Biochemist: The target is a LysR family transcriptional regulator from the Terrabacteria group: MKAESATEGSSVLFRQLECFLAVARLGNLSRAAEEMFLTQPTLTARLKALEEEVGDELFVRTSRGMRLTDAGREFVPYAERVVGGFEEGRRRLEELRGATGDDF

The starting binder is a nanobody: EVQLVESGGGLVQAGGSLRLSCAASGSTSGLFYSRWYRQAPGKQRELVASIFFTSYIYYVDSVKGRFTISRDNAENTLYLQMNSLKPEDTAVYYCWDRFLFRRSKDYWGQGTQVTVSS

The predicted pose of the binder on its target:
């Protein structure tokens, strides 16, 4: 079901963190947008919204692509904990359902 | 296309060390959410360790303090440093990666045998 407005913070924030990590990994907005099934303007808007939420710029745009700021570098491990924790939780639930690593 | 290839397995005496490598090729997004699994004869495949992106790391209790997972994103290679090996660590070890979030499918390596003699 479609979420209400952009004020539905938790689902929006999680996707912002995913976008942050994708751009941090790839260094390129266009590639990250493709891998996330987003338009580049949507990806950029999510990064900007995250930066407003945390109160600091996390990337700078350079001629060579997107580069983490000092704040961005400091934020990476915390974003990883949120997103990585979710992924490990999903893995554990799949394991409990009897998945043995070949049901995918 | 996308391939994960393990290496570094072998026969080692108890107390010894091995370093496993898993090289990824053919991926445009590179290693991102990586795991090592192992499977002993007659047993189910089990998680050994995982690393999400750079530093979110998990180890099963039986290897904690002895094994270290790491990844070199520039070389697109996952590692497992295995110290203080025990006969119970004998298994085929597999690397796994999903590369990026919900778009990517899971990829498995072919496995590398680790045998620890007493």

Where does it sit?

Structural biologist: On a largely helical surface, where target residues L21, A22, V83, G84 and G85 form a nonpolar patch among charged ones, including E18, R25, E35, E80, E87, E88 and R91. Numbering is sequential along each chain, with no antibody scheme. Every structure and binding effect here is computed, and none is measured. Each variant is compared with the reference, the best design so far.

Biochemist: Tighter or looser binding after F52→M in the binder's CDR2?

Structural biologist: Looser, by prediction. F52 lies against target L21, E80, V83 and G84, while the methionine variant has no reliable placement. A flat ring probably covers the surface exposed by that glycine better than a flexible chain does.

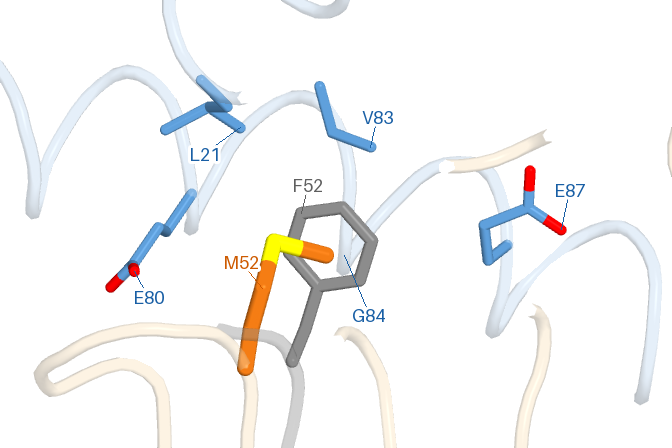
F52→M near target L21, E80, V83 and G84, with the old side chain gray, the new one orange and target residues blue. Only one of the repeated predictions is pictured each time, with dashes for its possible hydrogen bonds; only those that persist from model to model count as bonds in the text.

Biochemist: Do S55→I and Y56→S, both in CDR2, weaken the interaction?

Structural biologist: Yes, the predicted interaction weakens greatly. Both original residues hydrogen-bond to target E80, Y56 through its backbone, and the tyrosine also covers R81, G84 and G85. The variant cannot be placed with confidence. It gives up serine's hydrogen bond and a broad ring together, so either loss could be responsible.

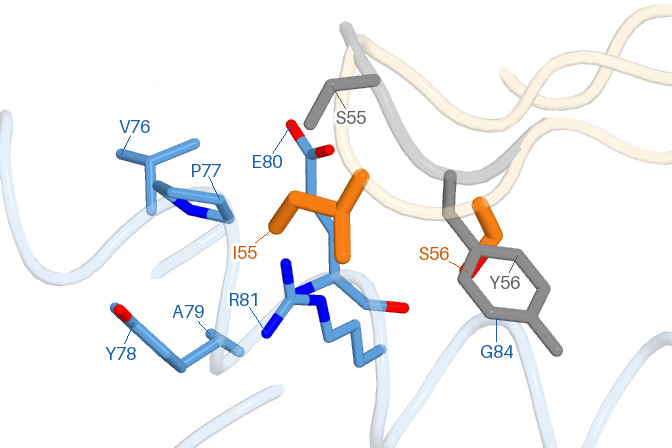
S55→I and Y56→S laid onto the earlier pose, near target E80, R81 and G84.

Biochemist: Does R35→W in CDR1 favour binding or disfavour it?

Structural biologist: The prediction strongly disfavours it. Binder R35 rests against target R91 despite their like charges. Tryptophan would remove that repulsion, yet no dependable pose emerges. Perhaps the position needs arginine's slender, flexible shape.

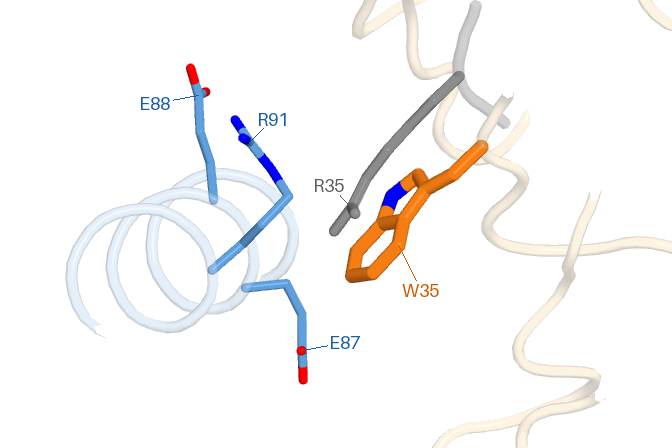
R35→W near target E87, E88 and R91.

Biochemist: Would you expect F53→G in CDR2, with R103→S in CDR3, to help the binder engage?

Structural biologist: Yes, it should help. F53 touches target L21, A24, R25, V76 and E80, and R103 lies against F37. Afterwards, binder G53 only grazes target E80, and binder S103 just brushes target F37. Lost contacts don't explain a gain; glycine might ease the loop's turn, but neither change is tested alone. Both enter the reference.

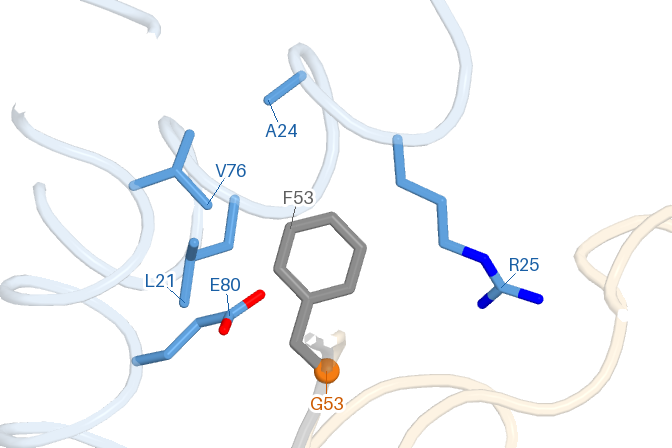
F53→G near target L21, A24, R25, V76 and E80.

Biochemist: Determine whether binding rises after T54→N in CDR2.

Structural biologist: Yes, predicted binding rises. Threonine reaches target E80 through backbone and side chain, while asparagine keeps only the backbone hydrogen bond. Elsewhere, binder F32 gains contact with L21, and binder S29 loses a backbone hydrogen bond to R25. Asparagine often suits turns, so the benefit may lie in loop shape. N54 joins the reference.

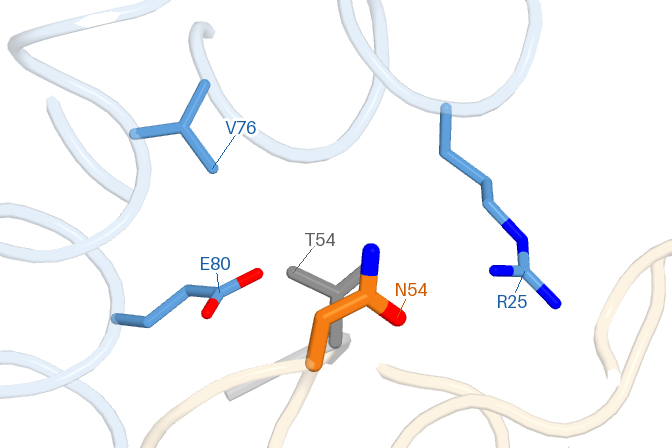
T54→N near target R25, V76 and E80.

Biochemist: Tighter or looser after R35→Y?

Structural biologist: Much looser, as modelled. Arginine's contact with target R91 gives way to an uncertain pose. As with tryptophan, a rigid ring seems a poor substitute, even though it removes a like charge.

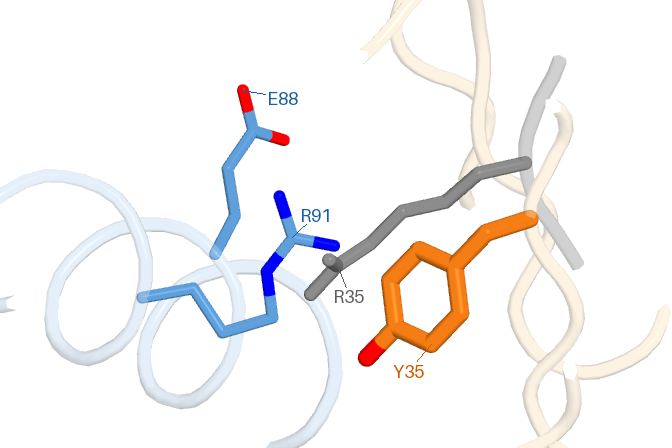
R35→Y near target E88 and R91.

Biochemist: Does G30→D in CDR1 weaken the interaction?

Structural biologist: No, the computed interaction is essentially unaffected. Glycine just brushes target R25, and aspartate settles against it, but without a salt bridge. Binder F32 also loses L21, so the effects may cancel. The reference keeps G30.

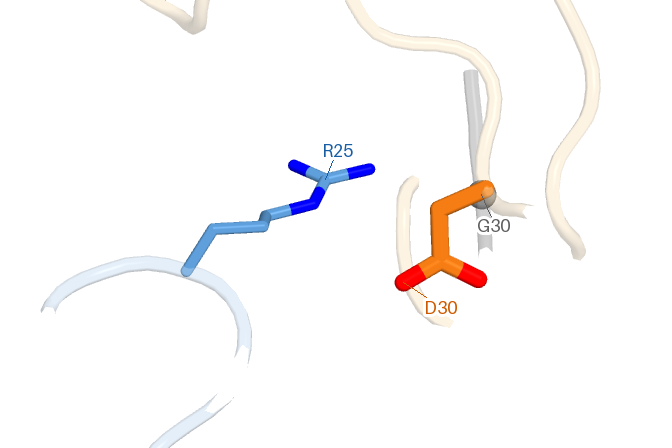
G30→D beside target R25.

Biochemist: On the current reference, does R35→W favour binding or disfavour it?

Structural biologist: It is again predicted to disfavour it heavily. This time tryptophan does lie against target R91, as arginine does, but binder L31 loses its backbone hydrogen bond to R25 and F32 leaves L21. That suggests the ring fits only at the expense of the rest of CDR1.

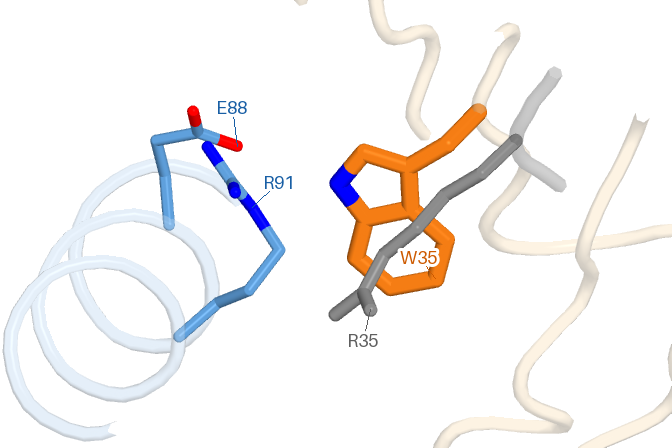
R35→W near target E88 and R91.

Biochemist: Would you expect F52→K, with R102→Y in CDR3, to help engagement?

Structural biologist: No, it should hinder engagement severely, and the pose becomes unreliable. Lysine brings a charge to where F52 covers target L21, V83 and G84. Tyrosine removes the arginine that forms a salt bridge with target E18 and lies against R15. Either could be costly.

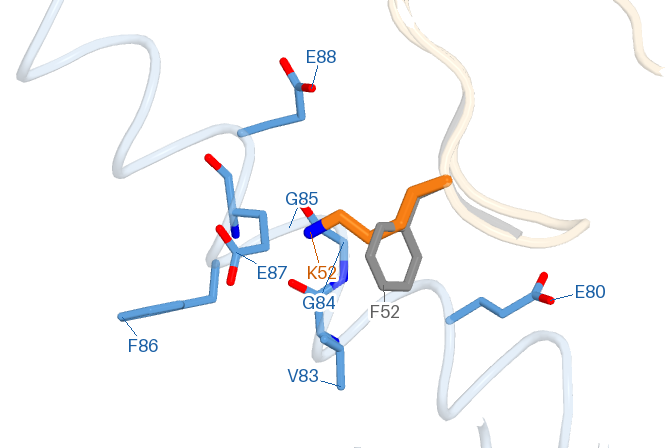
F52→K laid onto the earlier pose, near target E80, V83, G84 and E87.

Biochemist: Determine whether binding rises after S55→W.

Structural biologist: No, it falls steeply in the prediction. S55 sits against target P77 and hydrogen-bonds to E80 through backbone and side chain. With tryptophan there is no convincing placement. Together with the isoleucine variant, this points to a need for something small and polar.

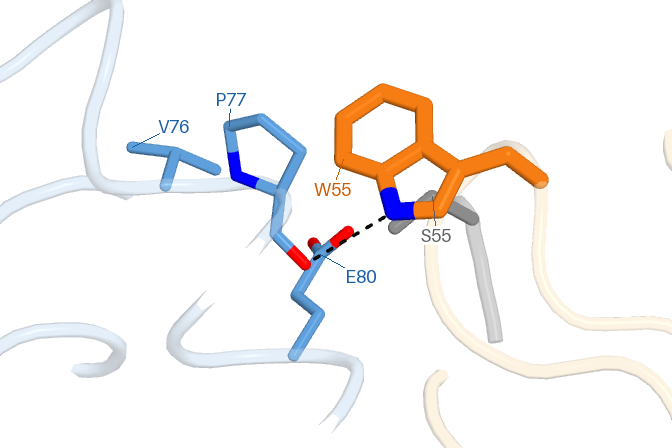
S55→W near target V76, P77 and E80.

Biochemist: Tighter or looser after S29→F in CDR1?

Structural biologist: Neither, really, in the model. Serine skims target R25, L26, R31 and E35. Phenylalanine makes fuller contact with the last three, while binder S55 loses P77. Extra bulk seems tolerated here without bringing a net gain, so S29 stays.

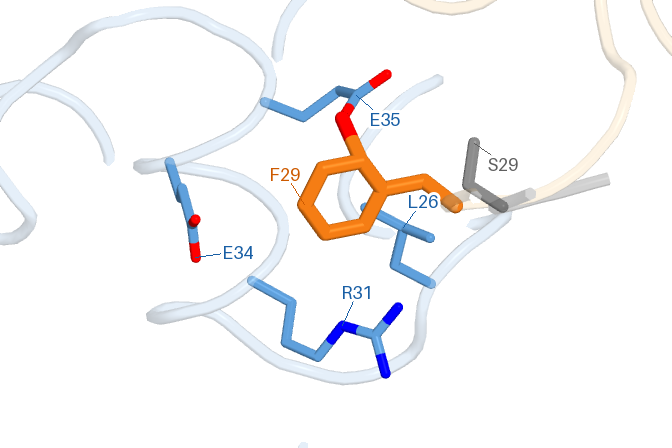
S29→F near target L26, R31, E34 and E35.

Biochemist: Does F32→I in CDR1 weaken the interaction?

Structural biologist: Yes, it is predicted to. Phenylalanine spans target L21 and R25, whereas isoleucine reaches only R25. Binder Y58 picks up contact with E88, apparently too little to make up for the ring's longer reach.

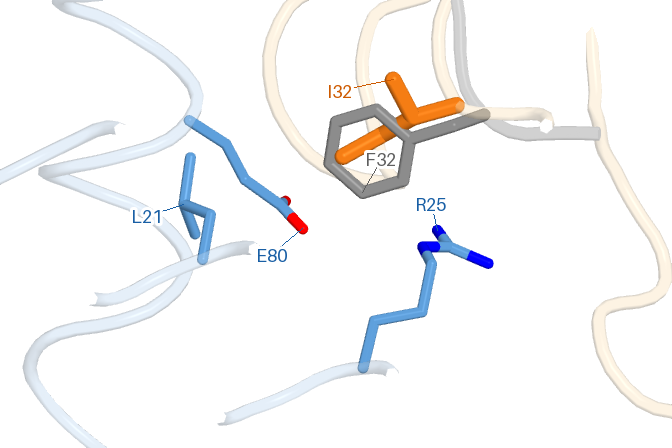
F32→I near target L21, R25 and E80.

Biochemist: Do Y33→I in CDR1 and F52→E favour binding or disfavour it?

Structural biologist: They disfavour it sharply, by computation, leaving no trustworthy pose. Y33 lies against target E87 and hydrogen-bonds to E88, a bond isoleucine's side chain cannot make. Glutamate at 52 would put a negative charge on the nonpolar patch beside target E80. Both are plausible causes, and this variant cannot separate them.

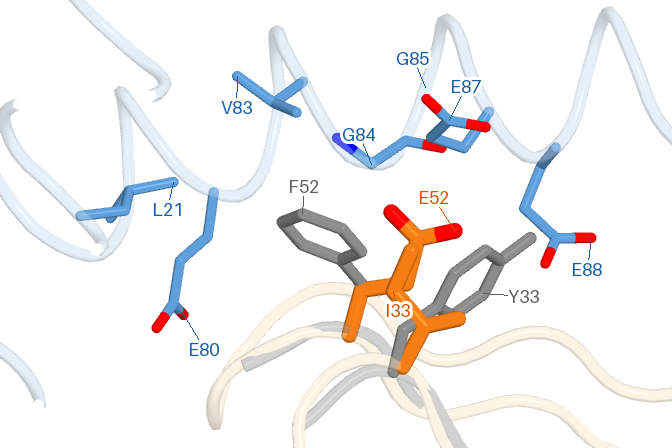
Y33→I and F52→E laid onto the earlier pose, near target E80, V83, G84, E87 and E88.

Biochemist: Would you expect Y56→F, with R98→A in CDR3, to help engagement?

Structural biologist: No, it should be a major hindrance. Y56 covers target R81, G84, G85 and E88, and R98 forms a salt bridge with E87, though close to the like-charged R90. The variant's placement is uncertain. Losing the salt bridge looks more drastic than losing a hydroxyl, but neither is isolated.

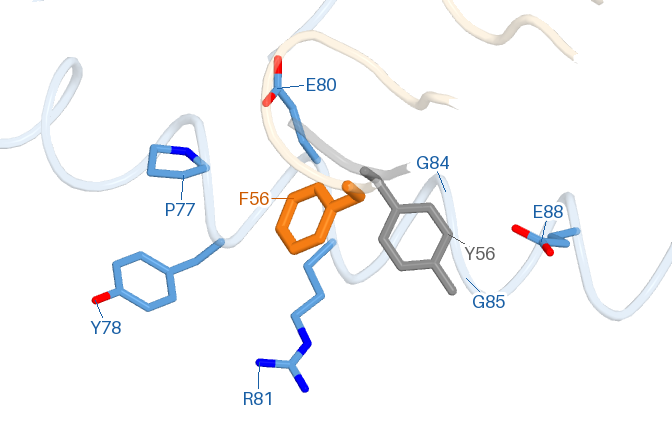
Y56→F near target R81, G84, G85 and E88.

Biochemist: Determine whether binding rises after Y33→L.

Structural biologist: No, predicted binding drops a long way, with no secure pose. Here tyrosine's contact with target E87 and hydrogen bond to E88 are given up with no other change. A purely aliphatic side chain seems ill suited to these glutamates, though ring and hydroxyl could each matter.

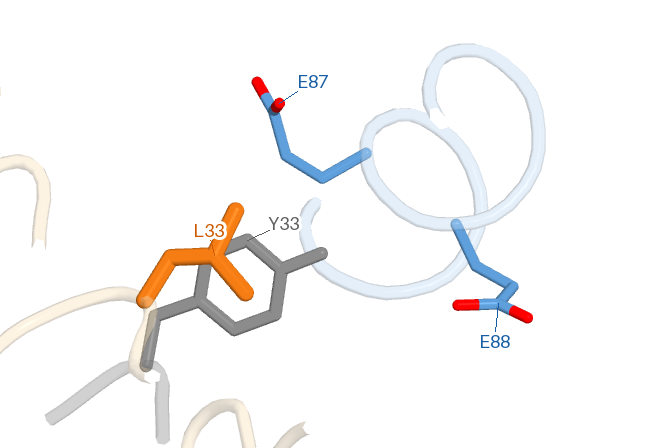
Y33→L near target E87 and E88.

Biochemist: Tighter or looser after R102→L?

Structural biologist: Looser, the model says. The salt bridge to target E18 and contact with R15 vanish, and leucine only brushes E35. Binder L31 and Y33 lose their hydrogen bonds to R25 and E88, and F32 loses L21. New contacts from S55 to E80 and Y58 to E88 apparently don't compensate. Arginine may help seat the whole binder.

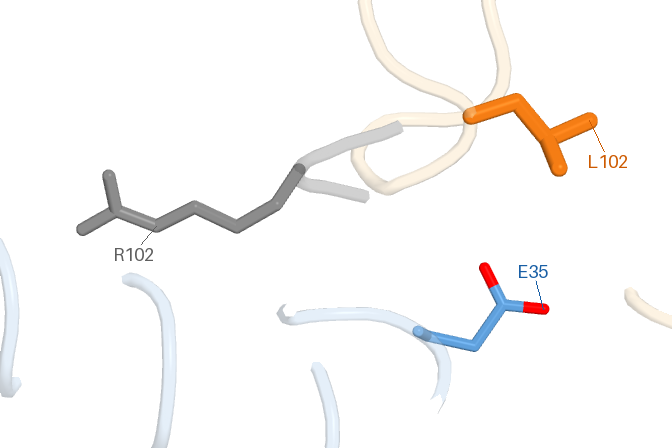
R102→L near target E35, with the old binder laid onto the new pose.

Biochemist: Does D106→E in CDR3 weaken the interaction?

Structural biologist: No, the predicted interaction tightens. Neither residue keeps any regular contact with the target. However, binder F99 now lies against target R25 and L26, and binder S29 hydrogen-bonds to E35. The effect is presumably indirect, perhaps through the shape of CDR3. E106 is kept.

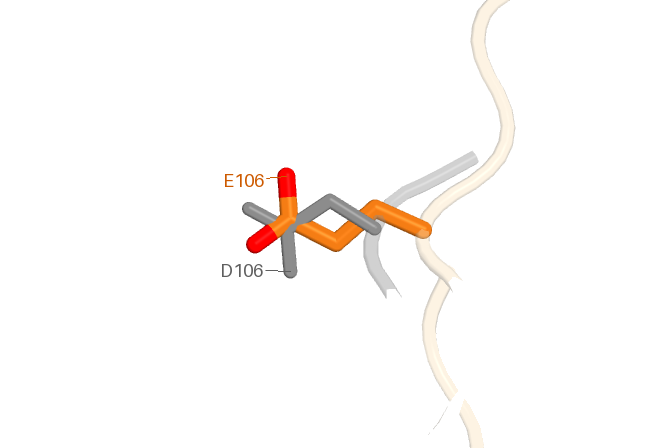
D106→E, with no target residue close enough to be drawn.

Biochemist: Which design comes out best overall?

Structural biologist: That one, carrying F53→G, T54→N, R103→S and D106→E. Its modelled interface is confident, and it is predicted to bind far better than the start. Its sequence is: EVQLVESGGGLVQAGGSLRLSCAASGSTSGLFYSRWYRQAPGKQRELVASIFGNSYIYYVDSVKGRFTISRDNAENTLYLQMNSLKPEDTAVYYCWDRFLFRSSKEYWGQGTQVTVSS

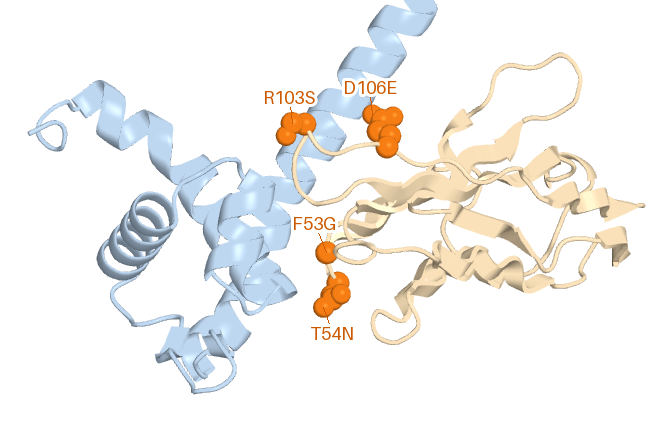
The final complex, target pale blue and binder pale orange, with side chains that differ from the start as orange spheres.

Biochemist: So what does this target want from a binder?

Structural biologist: The predictions favour aromatic rings at binder positions 32, 33 and 52: F32 against target R25, Y33 hydrogen-bonded to E88, and F52 over V83 and G84. They also favour a small polar residue at 55, which holds target E80 along with the backbone of N54. Y56 over G84 and G85, and R98 paired with E87, look worth keeping, though each is changed only alongside another residue.

Arginine is preferred at 35 and 102 despite nearby positive charges. R102's partner is less certain, since it finally lies against target R90 instead of pairing with E18. Binder F99, L100 and F101 cover the region around target A22, L26 and M36, but are untested.

The predictions argue against rings at 35, bulk at 55, and aliphatic replacements at 32, 33, 52 or 102, and probably against charge at 52. Added contact at 29 or 30 brings no clear benefit. The computed gains instead come from loop changes that add no direct contact of their own, and may let neighbouring residues fit better.